The site on this bacterial sensory box histidine kinase/response regulator posed a problem of mixed chemistry. Nonpolar side chains on a helix and a strand lay among charged residues and polar loops, so a binder had to cover greasy surface without leaving buried polar groups unpaired.

Target sequence: MPNKPLKIMLIDDEDIVGKRLKPALEKTGDLVETFQDGEQALARFNEMPFDIVVTDIRMEKMDGIEILEKVLARSSTTKVIIITGYATVEIAREALSKGAFDFIAKPFKPVDLREIIKRASKELGC

Starting nanobody (VHH): QVQLQESGGGLVQPGGSLRLSCAASGFIFHIILESWVRQAPGEGREWVSVISVSSGSKYYVDSVKGRFTIARDNVKNTLYLLMDSLKSDDTAVYYCAKLERKKGGKTKEYWGQGTQVTVSS

Co-folded model of the target and the binder:
């Protein structure tokens, strides 16, 4: 368990995803803010730094590749994790080559995402 | 210079099985994604399957789901594609690819030479 809570941004246009994941990710003391709108998420990101951004790759108004690019343009230390429901292999590979830390395919259990976050947090502390 | 080499291709009848292997000539640090890609004559490349090295998550294009399995042997450091219930539409040159994340966050992609798979009666 890290000495300091992580600040985690969670972006998914499906309300139920945020409602399920937020309490699961907060169990260890981390701070989670959820968003269904990419523009609102990026506006919040500009107000304060986040350690981890978890974003769905396909959303109605703004896709996760755009979010990845804009987050990394602002912060070189933030780790971005991509959630993918329709695994277009090419899109997931594109995200990784553009600097995403990792991806996870739906359906997944919240513990699986927490393990990826744990690996990402080790790179932040180093 | 690290090179990838596929093996295990060949001629097989419809309904048959093959196991493709991909070996590297040396060590590649920080591989993050491993892939199988195929290309039939006159067609574009099709990404058949990928595996995330970190999470173990696996993806398959719809046309091969339930028939193909991507697997990794960590002891031998070898990537496999197990192909069952082969169809004529699976005829292609199959390539392995590995994506390395370098220091500073940049990536480099390594490609194999390809192995021919032919499904014919």
């Amino acid at each position: 368990m890290p000495n300091k809570p992580l600040k985690i941004m969670l972006i998914d246009d499906e309300d139920i995803v945020g409602k399920r994941l937020k309490p699961a990710l907060e169990k260890t003391g981390d701070l989670v803010e959820t968003f269904q709108d990419g523009e609102q998420a990026l506006a919040r990101f500009n107000e304060m730094p986040f350690d981890i951004v978890v974003t769905d790759i396909r959303m109605e108004k703004m896709d996760g590749i755009e979010i990845l690019e804009k987050v990394l343009a602002r912060s070189s230390t933030t780790k971005v994790i991509i959630i993918t429901g329709y695994a277009t292999v090419e899109i997931a590979r594109e995200a990784l080559s553009k600097g995403a830390f990792d991806f996870i395919a739906k359906p997944f259990k919240p513990v699986d995402l927490r393990e990826i976050i744990k690996r990402a947090s080790k790179e932040l502390g180093c | 210079q690290v090179q990838l080499q596929e093996s295990g291709g060949g001629l097989v009848q419809p309904g048959g099985s093959l196991r493709l292997s991909c070996a590297a000539s040396g060590f590649i640090f920080h591989i993050i994604l491993e892939s199988w890609v195929r290309q039939a004559p006159g067609e574009g490349r099709e990404w058949v399957s990928v595996i995330s090295v970190s999470s173990g998550s696996k993806y398959y294009v719809d046309s091969v789901k339930g028939r193909f399995t991507i697997a990794r042997d960590n002891v031998k450091n070898t990537l496999y594609l197990l192909m069952d219930s082969l169809k004529s539409d699976d005829t292609a040159v199959y390539y392995c690819a590995k994506l390395e994340r370098k220091k500073g966050g940049k990536t480099k992609e390594y490609w194999g030479q390809g192995t021919q798979v032919t499904v014919s009666s």

No experiment stood behind the structures or binding outcomes here; all were computed predictions. Residues were numbered sequentially along each chain, not by an antibody scheme. Every swap was made in the binder, on the best design so far, called the parent sequence.

## Trial 1: Ser52Lys

Ser52, in the binder's CDR2, had hydrogen-bonded to target Asp102 and rested against Phe103. Taken alone, Ser52Lys was predicted to bind more tightly than the parent sequence, and it was carried forward. In a shifted pose, Lys52 kept the packing, formed a salt bridge with Asp102 and hydrogen-bonded to the Phe103 backbone. Its reach and charge probably suited this acidic spot on the strand.

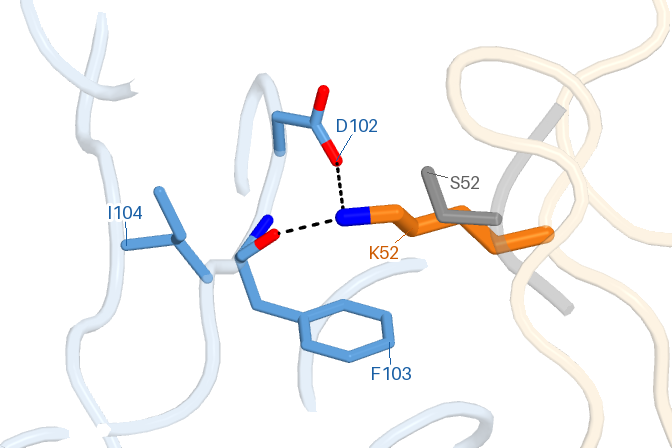
Ser52Lys beside target Asp102, Phe103 and Ile104, with the old side chain gray, the new one orange and target residues blue. Dashes in these pictures mark polar contacts in a single prediction; the text counts only contacts that most of the models share.

## Trial 2: Val50Thr/Tyr59Leu

In CDR2, Val50 had touched target Val89, while Tyr59 had covered Ala87, Val89 and Phe103. The modelled interface was likely worse than that of the parent sequence. The pose moved, leaving Thr50 grazing Val89 and Leu59 against target Tyr86, Phe103 and Ala105. Poorer cover of Val89 may have been the cost, though the swaps were not separated.

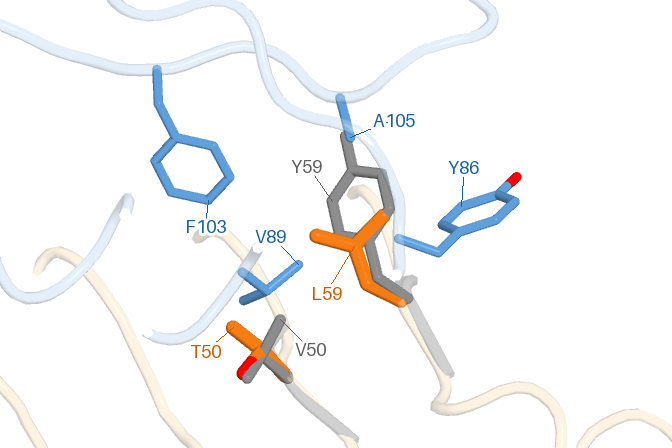
Val50Thr/Tyr59Leu with target Tyr86, Val89, Phe103 and Ala105, the old binder laid onto the new pose.

## Trial 3: Leu99Met

Leu99 of CDR3 had lain against target Leu96 and Ser97. The computed binding call for Leu99Met was essentially no change, so leucine stayed. Methionine met the same two residues, suggesting that either nonpolar chain could cover this part of the helix.

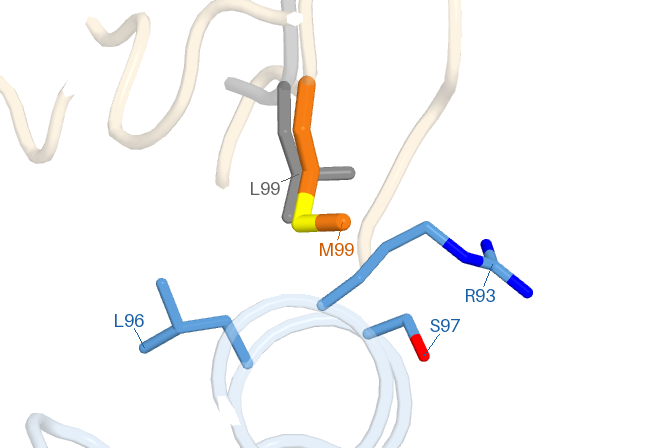
Leu99Met near target Arg93, Leu96 and Ser97.

## Trial 4: Leu33Ile/Lys52Arg

Leu33 of CDR1 had contacted target Arg93 and Leu96, and binder Lys52 had held target Asp102 and Phe103. Together, the swaps were predicted to give far weaker binding than the parent sequence. No reliable pose emerged to explain why. Both swaps preserved chemical class, so side-chain shape may have mattered at one or both positions.

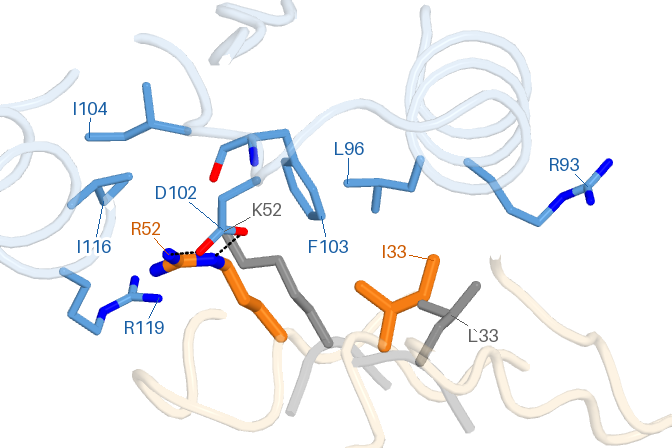
Leu33Ile/Lys52Arg with target Arg93, Leu96, Asp102, Phe103 and their neighbors.

## Trial 5: Lys106Pro

Lys106 in CDR3 had made no lasting contact with the target. The predicted interface for Lys106Pro was likely poorer than that of the parent sequence. Proline made no steady contact either, and other CDR3 residues even gained some, so the contacts did not explain the result. Its ring may have restricted the loop unfavorably.

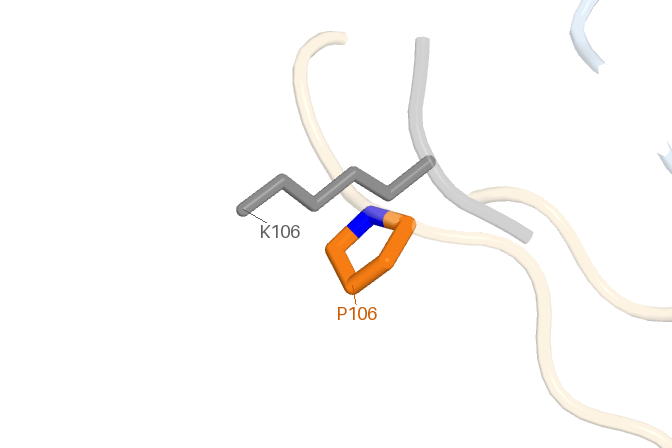
Lys106Pro, with no target residue near enough to draw.

## Trial 6: Lys52Tyr/Ser54Asp

Both CDR2 residues had engaged target Asp102, Lys52 by a salt bridge and Ser54 by a hydrogen bond. The binding prediction was a large loss. The complex could not be modelled with confidence, but removing a positive charge and adding a negative one beside Asp102 plausibly turned attraction into repulsion.

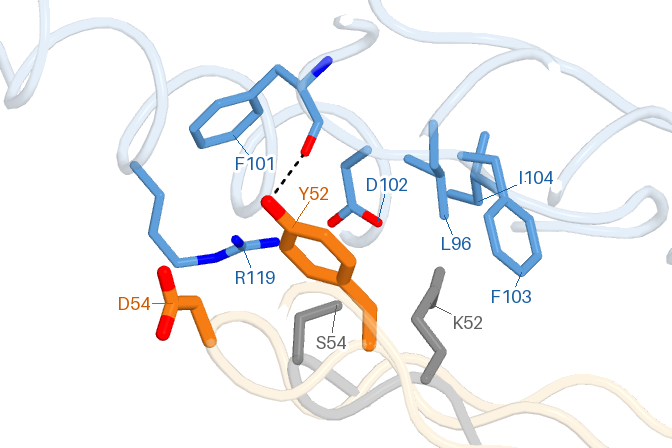
Lys52Tyr/Ser54Asp with target Leu96, Phe101 through Ile104, and Arg119.

## Trial 7: Thr107Tyr

Thr107 of CDR3 had sat against target Ser97 and hydrogen-bonded to its backbone. On its own, Thr107Tyr was expected to bind far less tightly than the parent sequence. Its placement was uncertain. A bulky phenol may have been unable to reproduce threonine's close hydrogen bond.

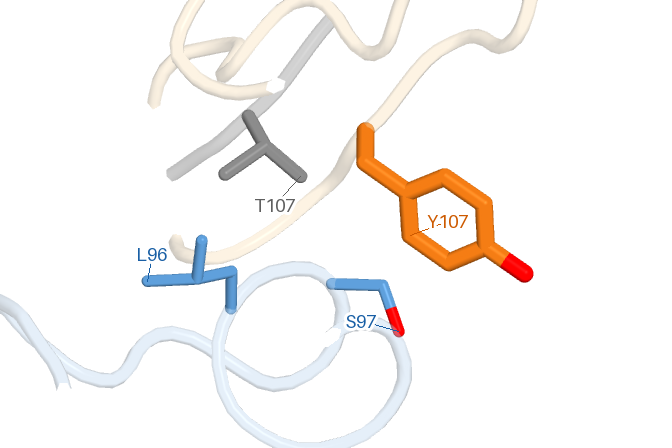
Thr107Tyr beside target Leu96 and Ser97.

## Trial 8: Val50Phe/Arg101Phe

Binder Val50 had touched target Val89, while Arg101 of CDR3 had hydrogen-bonded to the backbone of target Ala100 and Phe101. The computed interface was much worse than that of the parent sequence, with no dependable pose. A phenylalanine side chain cannot donate those hydrogen bonds, but added bulk at position 50 could also have contributed.

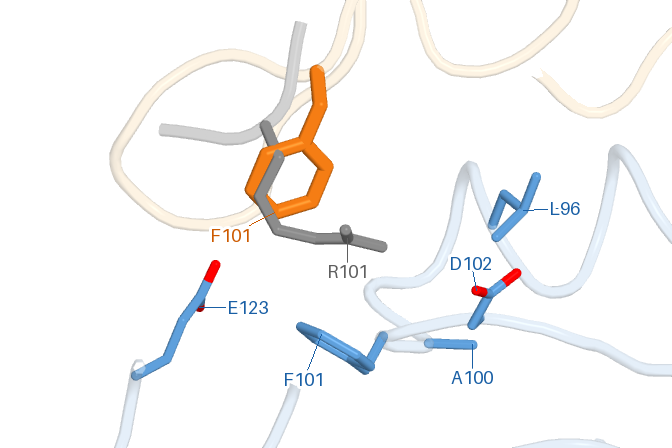
Arg101Phe with target Leu96, Ala100, Phe101, Asp102 and Glu123.

## Trial 9: Ile32Val/Gly104His

Ile32 of CDR1 had leaned on target Leu96, and Gly104 of CDR3 had only brushed target Ser76. The predicted binding call was a gain, and both swaps entered the parent sequence. Val32 kept its Leu96 contact, while His104 settled against Ser76 and hydrogen-bonded to its backbone. Binder Leu33 also reached target Ala92, and binder Arg101 traded its bond to target Ala100 for a salt bridge with Glu123. The new loop contact was a plausible reason, but neither swap was tested alone.

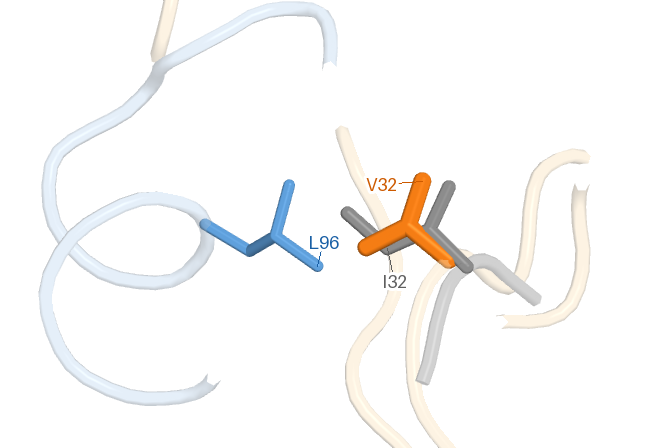
Ile32Val beside target Leu96.

## Trial 10: Tyr59Arg

Tyr59 of CDR2 had spread across target Ala87, Thr88, Val89 and Phe103. Taken alone, Tyr59Arg was predicted to bind much more weakly than the parent sequence. No trustworthy pose was found. A flexible, charged chain was probably a poor substitute for a ring on this largely nonpolar patch.

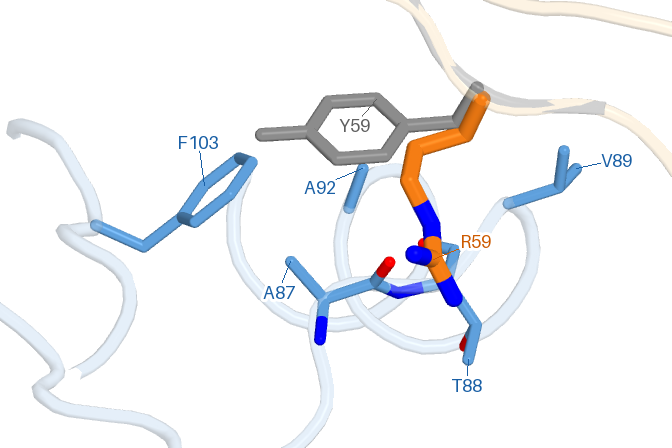
Tyr59Arg laid onto the earlier design's pose, with target Ala87, Thr88, Val89, Ala92 and Phe103.

## Trial 11: Leu33Asn/Val50Phe

Binder Leu33 had nestled among target Ala92, Arg93 and Leu96, with binder Val50 on Val89 of the same helix. The modelled interface was far poorer than that of the parent sequence. Asn33 retained only Leu96. Phe50 reached target Val89, Ala92 and Phe103, but binder Tyr59 and Val61 lost Val89, and Val32 lost Leu96. Polarity at 33, crowding at 50, or both may have disrupted the shared packing.

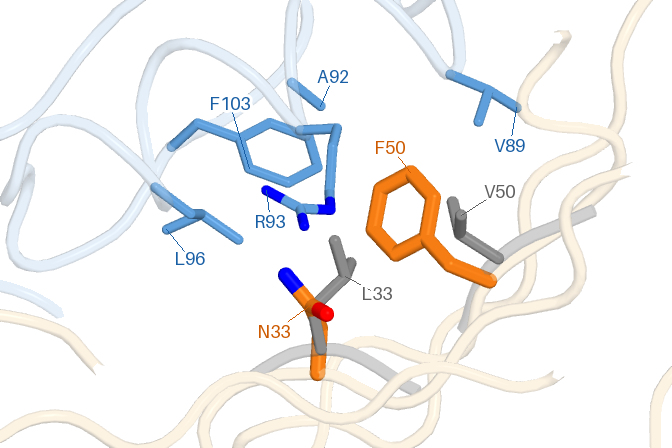
Leu33Asn/Val50Phe with target Val89, Ala92, Arg93, Leu96 and Phe103.

## Trial 12: Val32Ile/Gly105Leu

Binder Val32 had contacted target Leu96, and Gly105 of CDR3 had skimmed target Lys98 and Gly99. The computed binding call was a loss. Ile32 still met Leu96 and Leu105 lay against Gly99, but binder His104 left target Ser76 and Leu33 left target Ala92. The added contacts may not have repaid those losses, which could not be assigned to either swap.

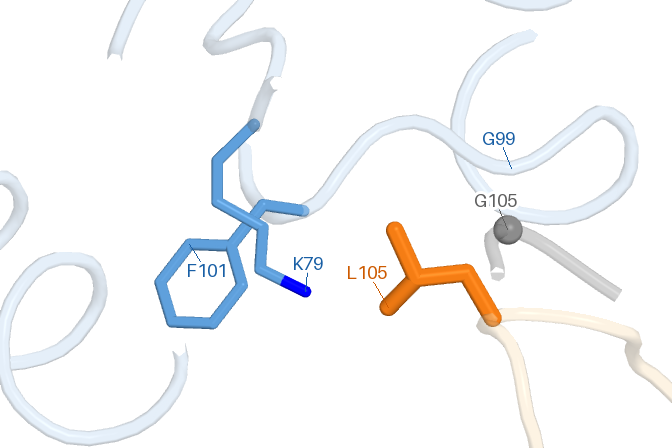
Gly105Leu near target Lys79, Gly99 and Phe101.

## Trial 13: Leu33Tyr

Leu33 of CDR1 had covered target Ala92, Arg93 and Leu96. By itself, Leu33Tyr was expected to bind far less tightly than the parent sequence. Tyrosine kept Arg93 and Leu96 but missed Ala92, and the binder lost its Arg101 salt bridge and His104 hydrogen bond. The larger ring probably fitted the helix poorly and disturbed CDR3 in turn.

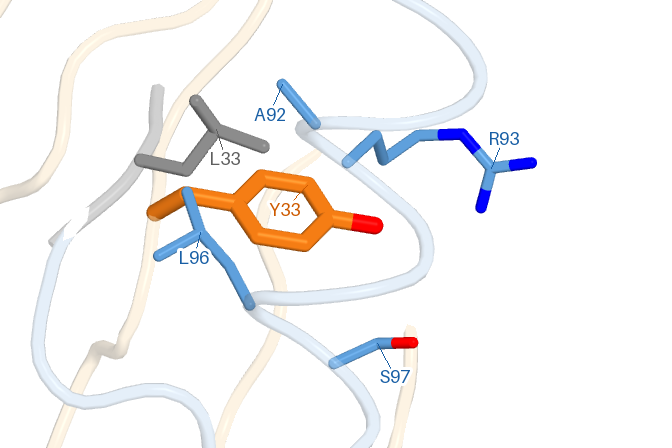
Leu33Tyr with target Ala92, Arg93, Leu96 and Ser97.

## Trial 14: Leu33Gln

This swap put an amide where binder Leu33 had met target Ala92, Arg93 and Leu96. The predicted interface was much worse than that of the parent sequence. Like asparagine, glutamine held only Leu96. With the tyrosine result, this suggested a need for both leucine's shape and its nonpolar surface.

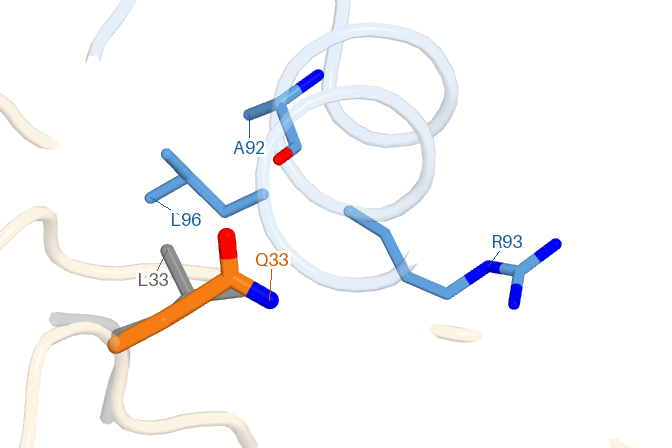
Leu33Gln beside target Ala92, Arg93 and Leu96.

## Trial 15: Ser54Gly/Tyr59Phe

In CDR2, Ser54 had hydrogen-bonded to target Asp102, and Tyr59 had covered target Ala87, Thr88, Val89 and Phe103. The binding prediction was a large loss. Gly54 had no stable contact, and Phe59 kept only Ala87 and Phe103. Each swap removed a hydroxyl, and either or both may have mattered.

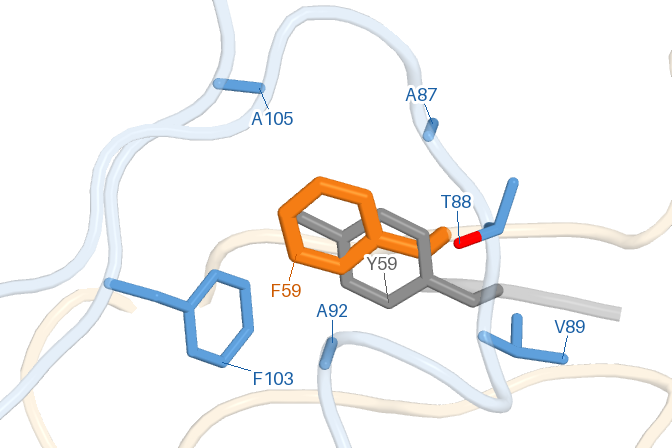
Tyr59Phe with target Ala87, Thr88, Val89, Ala92, Phe103 and Ala105.

## Trial 16: Gly105Asn

Gly105 of CDR3 had scarcely reached target Lys98 and Gly99. Taken alone, Gly105Asn was predicted to bind more tightly than the parent sequence, and it was kept. Asn105 touched target Leu72 and hydrogen-bonded to Lys79 and the backbones of Ser76 and Thr78. An amide can both donate and accept hydrogen bonds, which probably suited this loop and outweighed the loss of binder His104's bond to Ser76.

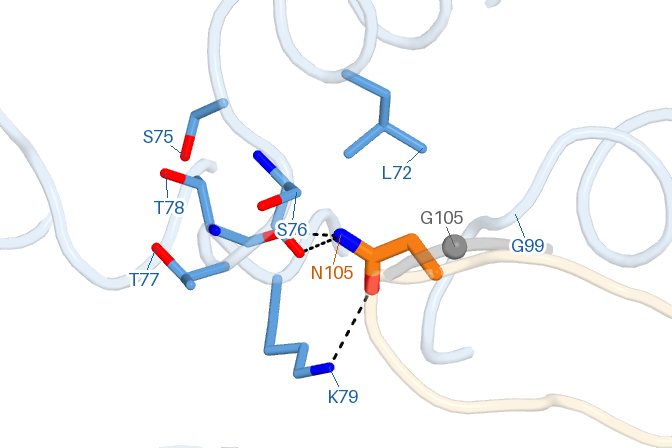
Gly105Asn with target Leu72, Ser75 through Lys79, and Gly99.

## What the predictions favored

The best design carried Ile32Val/Ser52Lys/Gly104His/Gly105Asn. Its interface was modelled with confidence, and its predicted binding was far better than that of the starting nanobody.

Final sequence: QVQLQESGGGLVQPGGSLRLSCAASGFIFHIVLESWVRQAPGEGREWVSVIKVSSGSKYYVDSVKGRFTIARDNVKNTLYLLMDSLKSDDTAVYYCAKLERKKHNKTKEYWGQGTQVTVSS

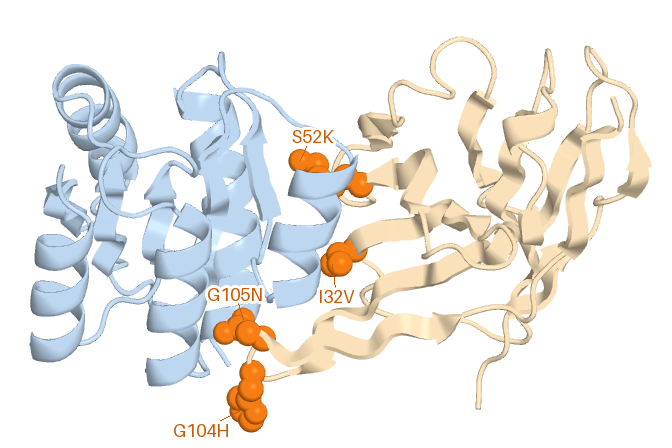
The final complex, with the target pale blue, the binder pale orange and side chains that differ from the start as orange spheres.

The predictions favored a closely fitted nonpolar center, with binder Leu33 on target Ala92, Arg93 and Leu96, and Tyr59 and a compact Val50 around target Val89. Binder position 99 accepted leucine or methionine. Around that center, they favored matched polar groups: Lys52 and Ser54 at target Asp102, Arg101 at target Glu123, and a small Thr107 at the backbone of target Ser97. His104 and the Asn105 amide extended the binder onto the target's Ser76 loop.

Single swaps argued against an aromatic or polar residue at binder position 33, arginine at 59, proline at 106 and a bulky ring at 107. Paired swaps argued, less specifically, against changing Val50, replacing Arg101 or disturbing the partners of target Asp102. Every predicted gain included replacing a serine or glycine with a longer polar side chain that reached the target's backbone.